The target is the type-2 KH domain of small ribosomal subunit protein uS3 from Methanospirillum hungatei JF-1. Its binding site combines helices, a glycine-rich loop and neighbouring β-strands, and the binder is a 121-residue nanobody.

Target sequence: VERHLGHELKRAGYGGMDLIRTPLGTQVTIFAEKPGIVIGKGGKVVRTLTQDLATTYGVESPQIEVQQVD

Starting nanobody: QVQLVESGGGLVQPGGSLRLSCAASGFTFSKEYMYWVRQPPGKGLEWVSGIVDDGDNTIYADSVEGRFTIIRDNDKKMVYLQMTSLKTEDTAVYYCAKGKFTLNPPFLHYEGQGTQVTVSS

This is the structural model for those sequences.
Amino acid sequence: VERHLGHELKRAGYGGMDLIRTPLGTQVTIFAEKPGIVIGKGGKVVRTLTQDLATTYGVESPQIEVQQVD
Amino acid sequence: QVQLVESGGGLVQPGGSLRLSCAASGFTFSKEYMYWVRQPPGKGLEWVSGIVDDGDNTIYADSVEGRFTIIRDNDKKMVYLQMTSLKTEDTAVYYCAKGKFTLNPPFLHYEGQGTQVTVSS
Repeated sequence: VERHLGHELKRAGYGGMDLIRTPLGTQVTIFAEKPGIVIGKGGKVVRTLTQDLATTYGVESPQIEVQQVD
Repeated sequence: QVQLVESGGGLVQPGGSLRLSCAASGFTFSKEYMYWVRQPPGKGLEWVSGIVDDGDNTIYADSVEGRFTIIRDNDKKMVYLQMTSLKTEDTAVYYCAKGKFTLNPPFLHYEGQGTQVTVSS
């Protein structure tokens, strides 16, 4: 999962991810220099990432948060 | 003290329009992502729309895209939700929220009572 994200989000300045299981699902925090690129116009990039995490990588109820890093 | 005060709700017929307002204070408004989240009767919170800190990107749930517009005014510290083509399914209490970017309502910060929107013929 993380190796794939690093490739896909290189333009965003991908800085890693953190996965935490919670009672509500799996919190996925994506660290990036450019959160806007992770989010995408109208949220399209982040919605696609959410679907990929759920379907391709089997992450249970993924809930993406994006945090800016410098 | 953070405050978020929602207003502008009411009873409208299907196909009608409403504009919701959120007055914000107690934090650096221009540095926060802002959101509208709703709670339909007997259901959990549903993410509706978000707007980035400078207003440059707006995000909508598929169910409201094309009908709702989120707007922010950083000078007045206001967030608005312009709703058009309202459907009975839009009936809910609408909340203003803030926080880091997320599509997951429990991770957001809520302070207000919400404003009731009822769409019924």

On the target, the helices contribute Pro35, Gly36, Ile39, Val46 and Arg47, the loop runs from Gly40 to Gly43, and the strands supply Gln27 and Gln63 through Gln68. The nanobody meets this surface with Tyr33 in its first complementarity-determining region (CDR1), residues 57 to 62 around CDR2, and residues 100 to 107 in CDR3. Numbering is sequential along each chain and follows no antibody scheme.

All structures and binding outcomes here are computed, and none has been checked by experiment. Each substitution is made in the nanobody and judged against the parent sequence, the best design up to that point.

## Variant 1: Phe107Tyr

Predicted binding with Phe107Tyr holds. The phenylalanine rests against target Gln27, whereas tyrosine only grazes Thr22, Gln27 and Gln63. Elsewhere, binder Asn57 gains contact with target Lys41, and binder Ile59 loses contact with target Ile39. The added hydroxyl finds no hydrogen-bond partner on the target, and the parent keeps Phe107.

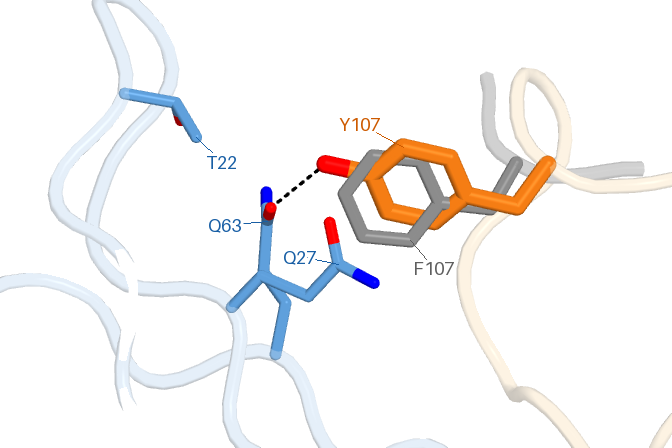
Phe107Tyr, with the old side chain in gray, the new one in orange, and target Thr22, Gln27 and Gln63 in blue. In every panel, a dashed line is a polar contact in that particular model; the description keeps to bonds found in a majority of the models.

## Variant 2: Phe101Tyr

With Phe101Tyr, computed binding goes down. Phe101 sits against target Ile39, Val46 and Val66, and its backbone hydrogen-bonds to that of Val66. The tyrosine variant cannot be placed reliably, so its contacts are unknown. A hydroxyl is plausibly costly to bury among these nonpolar side chains. Phe101 stays.

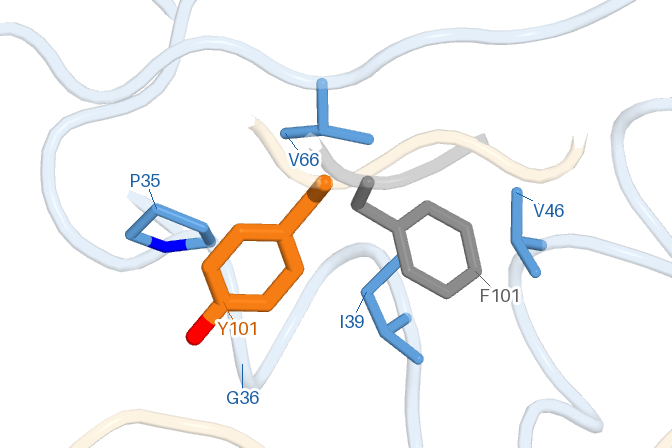
Phe101Tyr with target Pro35, Gly36, Ile39, Val46 and Val66.

## Variant 3: Ile59Leu

Relative to the parent sequence, Ile59Leu keeps predicted affinity at baseline. Both isomers lie against target Ile39, Gly42 and Gly43, suggesting that either branching pattern fits. The salt bridge from binder Asp62 to target Arg47 disappears without an evident net cost. Ile59 is retained.

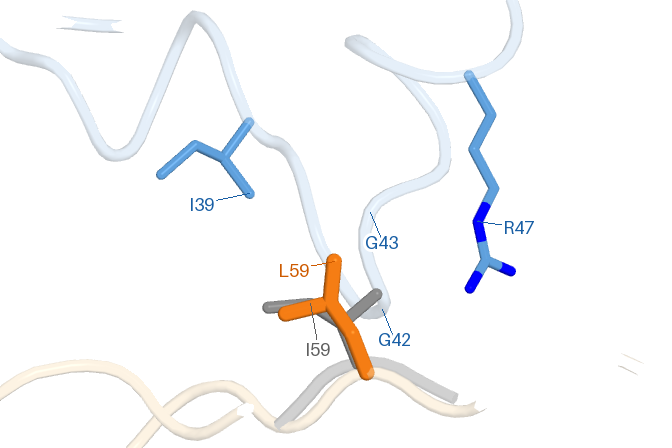
Ile59Leu with target Ile39, Gly42, Gly43 and Arg47.

## Variant 4: Leu103Phe

The Leu103Phe variant outperforms the parent sequence in modelled binding. Leucine only brushes target Val46, Arg47 and Ile64, while the larger ring settles against Val46 and Arg47, probably covering the helix surface more fully. Binder Asn57 also gains contact with target Lys41, although binder Ile59 parts from target Ile39 and binder Asp62 loses its salt bridge to Arg47. Phe103 is carried forward.

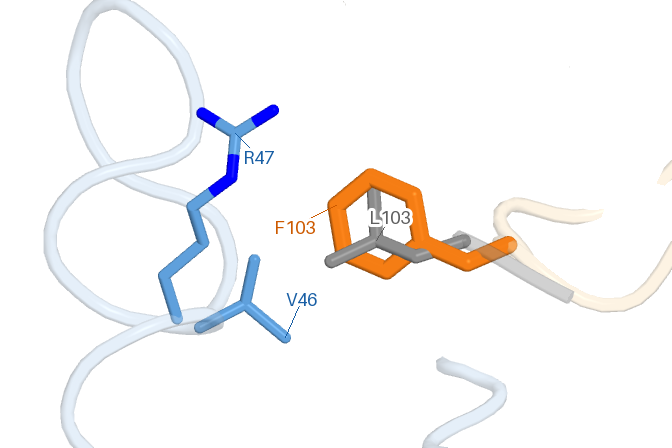
Leu103Phe with target Val46 and Arg47.

## Variant 5: Lys100Tyr

Lys100Tyr sends predicted affinity sharply up. Lysine lies along target Glu65 and Gln67 and hydrogen-bonds to Gln67. Tyrosine keeps the packing without that bond, and a hydrogen bond from binder Thr102 to the backbone of target Ile64, seen in the starting design, appears again.

A flat ring may cover the strand better than a flexible lysine and help seat CDR3, though the contacts alone do not explain so large a gain. Tyr100 joins the parent sequence.

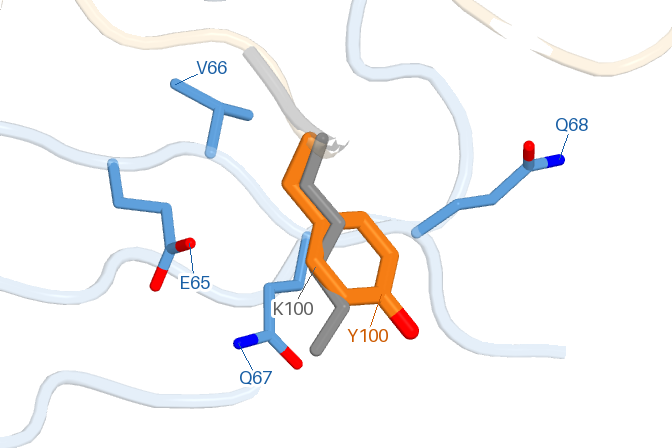
Lys100Tyr with target Glu65, Val66, Gln67 and Gln68.

## Variant 6: Tyr33Val

As far as predicted binding goes, Tyr33Val is highly detrimental. Tyr33 leans on target Ile39, and the valine variant yields no trustworthy bound structure. Valine is probably too short to reach this hydrophobic patch, so the parent keeps Tyr33.

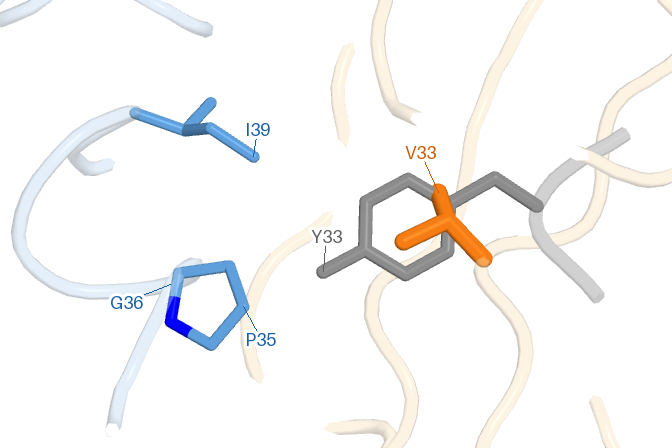
Tyr33Val with target Pro35, Gly36 and Ile39.

## Variant 7: Ile59Tyr

Modelled binding with Ile59Tyr worsens greatly. Ile59 fits against target Gly42 and Gly43, where the surface is essentially backbone. With tyrosine, the arrangement of the complex is uncertain. Since leucine is tolerated, the likely problem is that a long aromatic side chain crowds the loop. Ile59 remains.

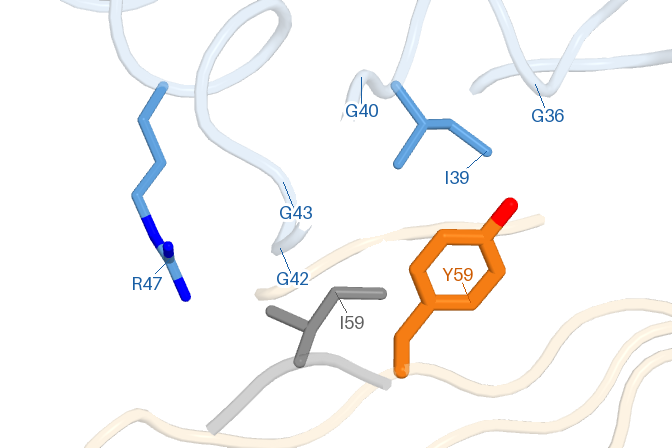
Ile59Tyr with target Gly36, Ile39, Gly40, Gly42, Gly43 and Arg47.

## Variant 8: Phe107Arg

With Phe107Arg, predicted binding goes up. In this parent, Phe107 touches target Gln27 and Glu65. Arginine preserves the Gln27 contact and forms a salt bridge with Glu65, so a positive charge appears to suit this acidic spot better than a neutral ring. Arg107 is carried forward.

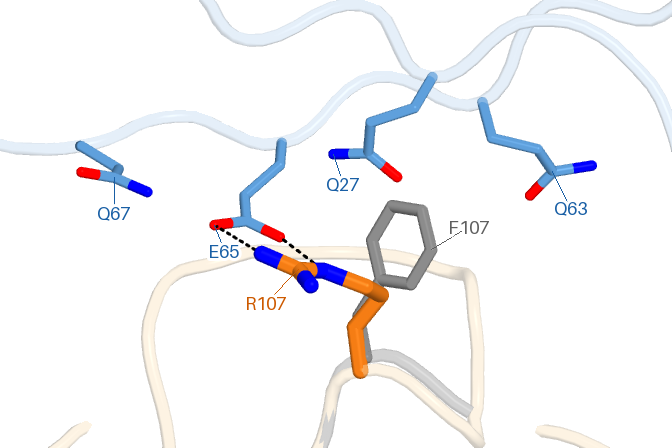
Phe107Arg with target Gln27, Gln63, Glu65 and Gln67.

## Variant 9: Phe103Glu

Against the parent sequence, Phe103Glu leaves computed affinity about level. Packing against target Val46 and Arg47 gives way to a salt bridge with Arg47. An arginine offers both a surface to lie against and a charge to pair with, and the alternatives seem similarly useful here. The parent keeps Phe103.

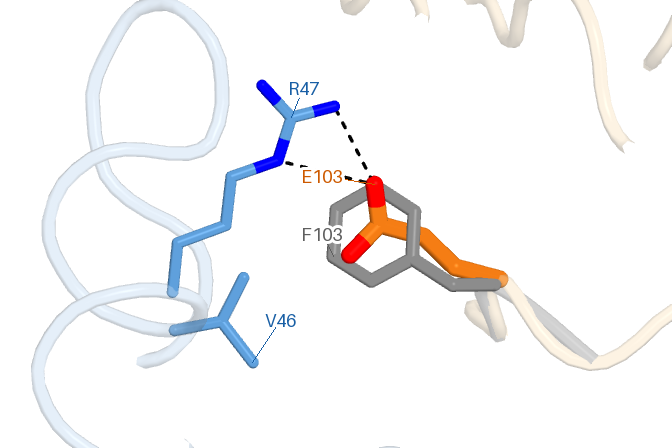
Phe103Glu with target Val46 and Arg47.

## Variant 10: Asn57Tyr

The Asn57Tyr variant falls far below the parent sequence in predicted binding. Asn57 hydrogen-bonds to the backbone of target Gly40 and Gly42 and rests against Lys41. Tyrosine contacts Gly36, Gly40 and Lys41, and binder Ile59 regains target Ile39, but the hydrogen bonds are gone. Extra packing apparently cannot replace polar bonds to this loop. Asn57 stays.

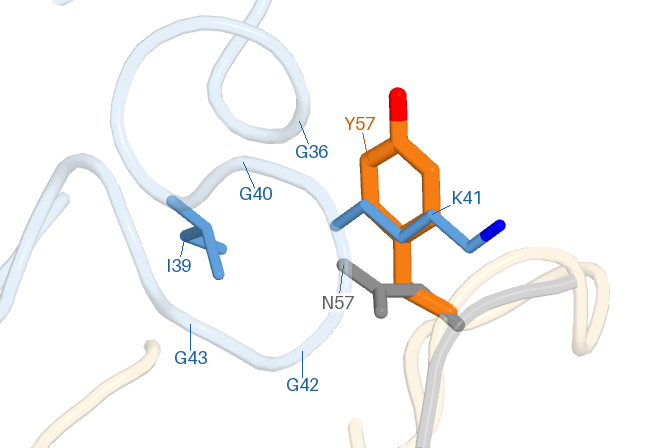
Asn57Tyr with target Gly36 and Ile39 through Gly43.

## Variant 11: Arg107Tyr

Arg107Tyr brings predicted affinity down. Tyrosine still lies against target Gln27 but cannot form the salt bridge with Glu65. Together with the earlier tie between phenylalanine and tyrosine, this points to charge as arginine's advantage. Arg107 is retained.

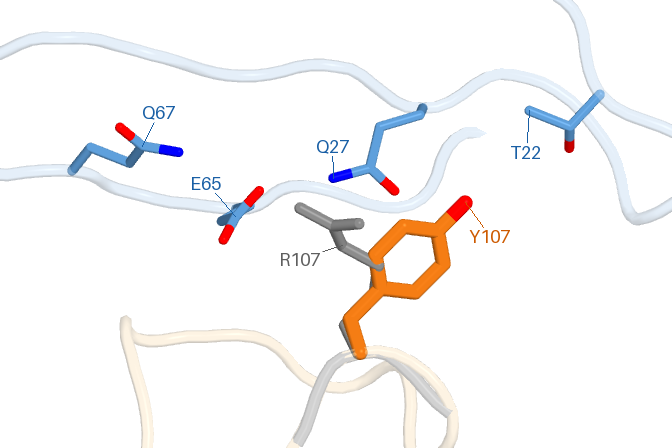
Arg107Tyr with target Thr22, Gln27, Glu65 and Gln67.

## Variant 12: Phe103Pro

For modelled binding, Phe103Pro is severely detrimental. The ring that covers target Val46 and Arg47 is removed, and no dependable placement emerges for the variant. Losing the ring is unlikely to be the whole cause, because glutamate is tolerated. Proline restricts the backbone and lacks an amide hydrogen, so it may distort CDR3. Phe103 remains.

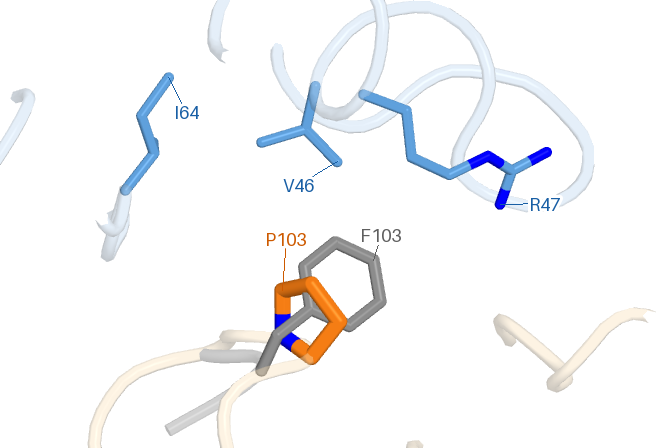
Phe103Pro with target Val46, Arg47 and Ile64.

## Variant 13: Asn57Thr

Predicted binding with Asn57Thr worsens. Threonine only skims target Ile39, Gly40 and Gly42, giving up asparagine's hydrogen bonds to the loop and its packing against Lys41. Although polar, it probably lacks the necessary reach. The parent keeps Asn57.

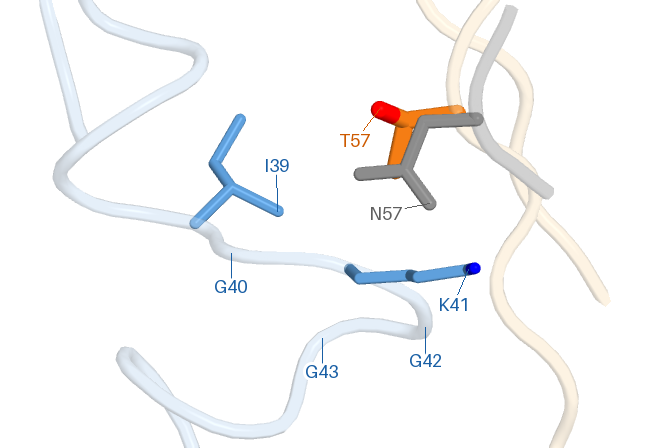
Asn57Thr with target Ile39 through Gly43.

## Variant 14: Asn57Asp

With Asn57Asp, computed binding goes down. Aspartate has nearly the shape of asparagine and keeps both the contact with target Lys41 and the hydrogen bond to the Gly42 backbone, but it loses the bond to Gly40. An amide can donate and accept hydrogen bonds while a carboxylate only accepts, which suggests that the loop needs a donor too. Asn57 stays.

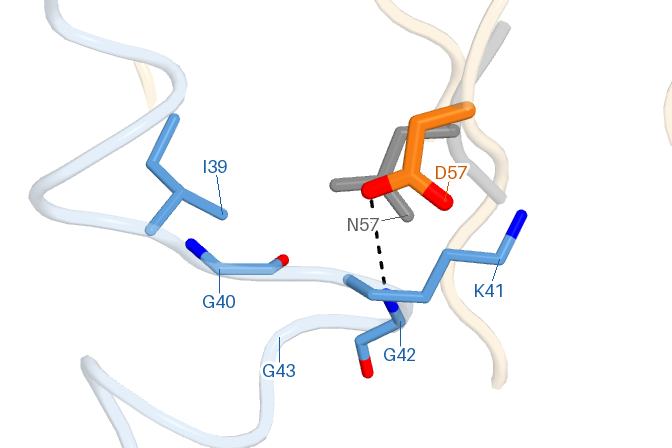
Asn57Asp with target Ile39 through Gly43.

## Variant 15: Tyr100Arg

With the parent sequence as the baseline, Tyr100Arg lowers predicted affinity. Arginine retains the packing against target Glu65 and Gln67, adding a salt bridge to the former and a hydrogen bond to the latter. These contacts do not explain the decline. Both lysine and arginine trail tyrosine here, perhaps because ordering and desolvating a long charged chain costs more than its bonds return. Tyr100 is retained.

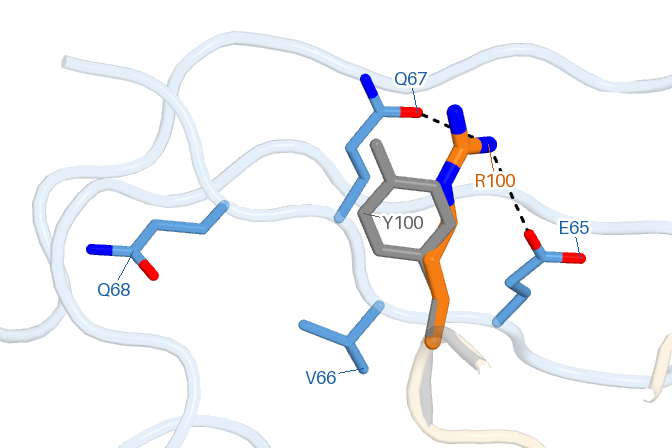
Tyr100Arg with target Glu65, Val66, Gln67 and Gln68.

## Variant 16: Asn104Leu

As far as expected binding goes, Asn104Leu is strongly detrimental. Both side chains lie against target Gln63, so the contacts leave the loss unexplained. Asn104 hydrogen-bonds to Gln63 in the starting design, and its polarity or its influence on loop shape may matter. Asn104 remains.

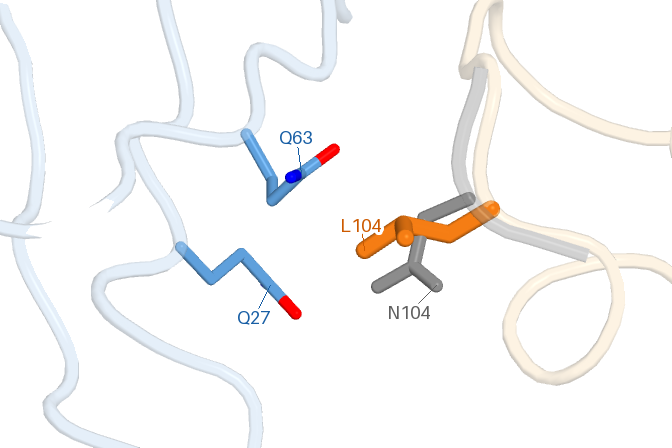
Asn104Leu with target Gln27 and Gln63.

## The resulting design

The best design of the series carries Lys100Tyr/Leu103Phe/Phe107Arg, all in CDR3. Its predicted binding is far better than that of the starting nanobody, and its interface is modelled with confidence.

Final sequence: QVQLVESGGGLVQPGGSLRLSCAASGFTFSKEYMYWVRQPPGKGLEWVSGIVDDGDNTIYADSVEGRFTIIRDNDKKMVYLQMTSLKTEDTAVYYCAKGYFTFNPPRLHYEGQGTQVTVSS

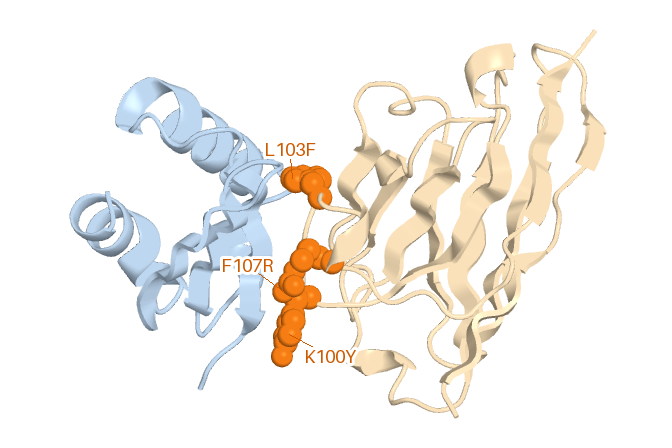
The final complex, with the target in pale blue, the binder in pale orange, and side chains that differ from the start as orange spheres.

## What this target wants

Along the target's strands, the predictions favor tyrosine at binder position 100 over Glu65 and Gln67, arginine at 107 to pair with Glu65, and asparagine at 104 beside Gln63. Binder Phe101 and Thr102 add hydrogen bonds to the strand backbone.

On the helices, they favor binder Tyr33 against target Ile39 and binder Phe101 against Ile39, Val46 and the nearby strand residue Val66. Position 103 does best when it engages target Arg47, through either phenylalanine packing or a glutamate salt bridge. At the glycine-rich loop, the preference is for asparagine at binder position 57 to bond with the backbone, and isoleucine or leucine at 59.

The largest predicted penalties come from valine at 33, tyrosine at 57 or 59, proline at 103 and leucine at 104. The models also disfavor threonine or aspartate at 57, a long basic side chain at 100, an added hydroxyl at 101, and a neutral ring in place of arginine at 107.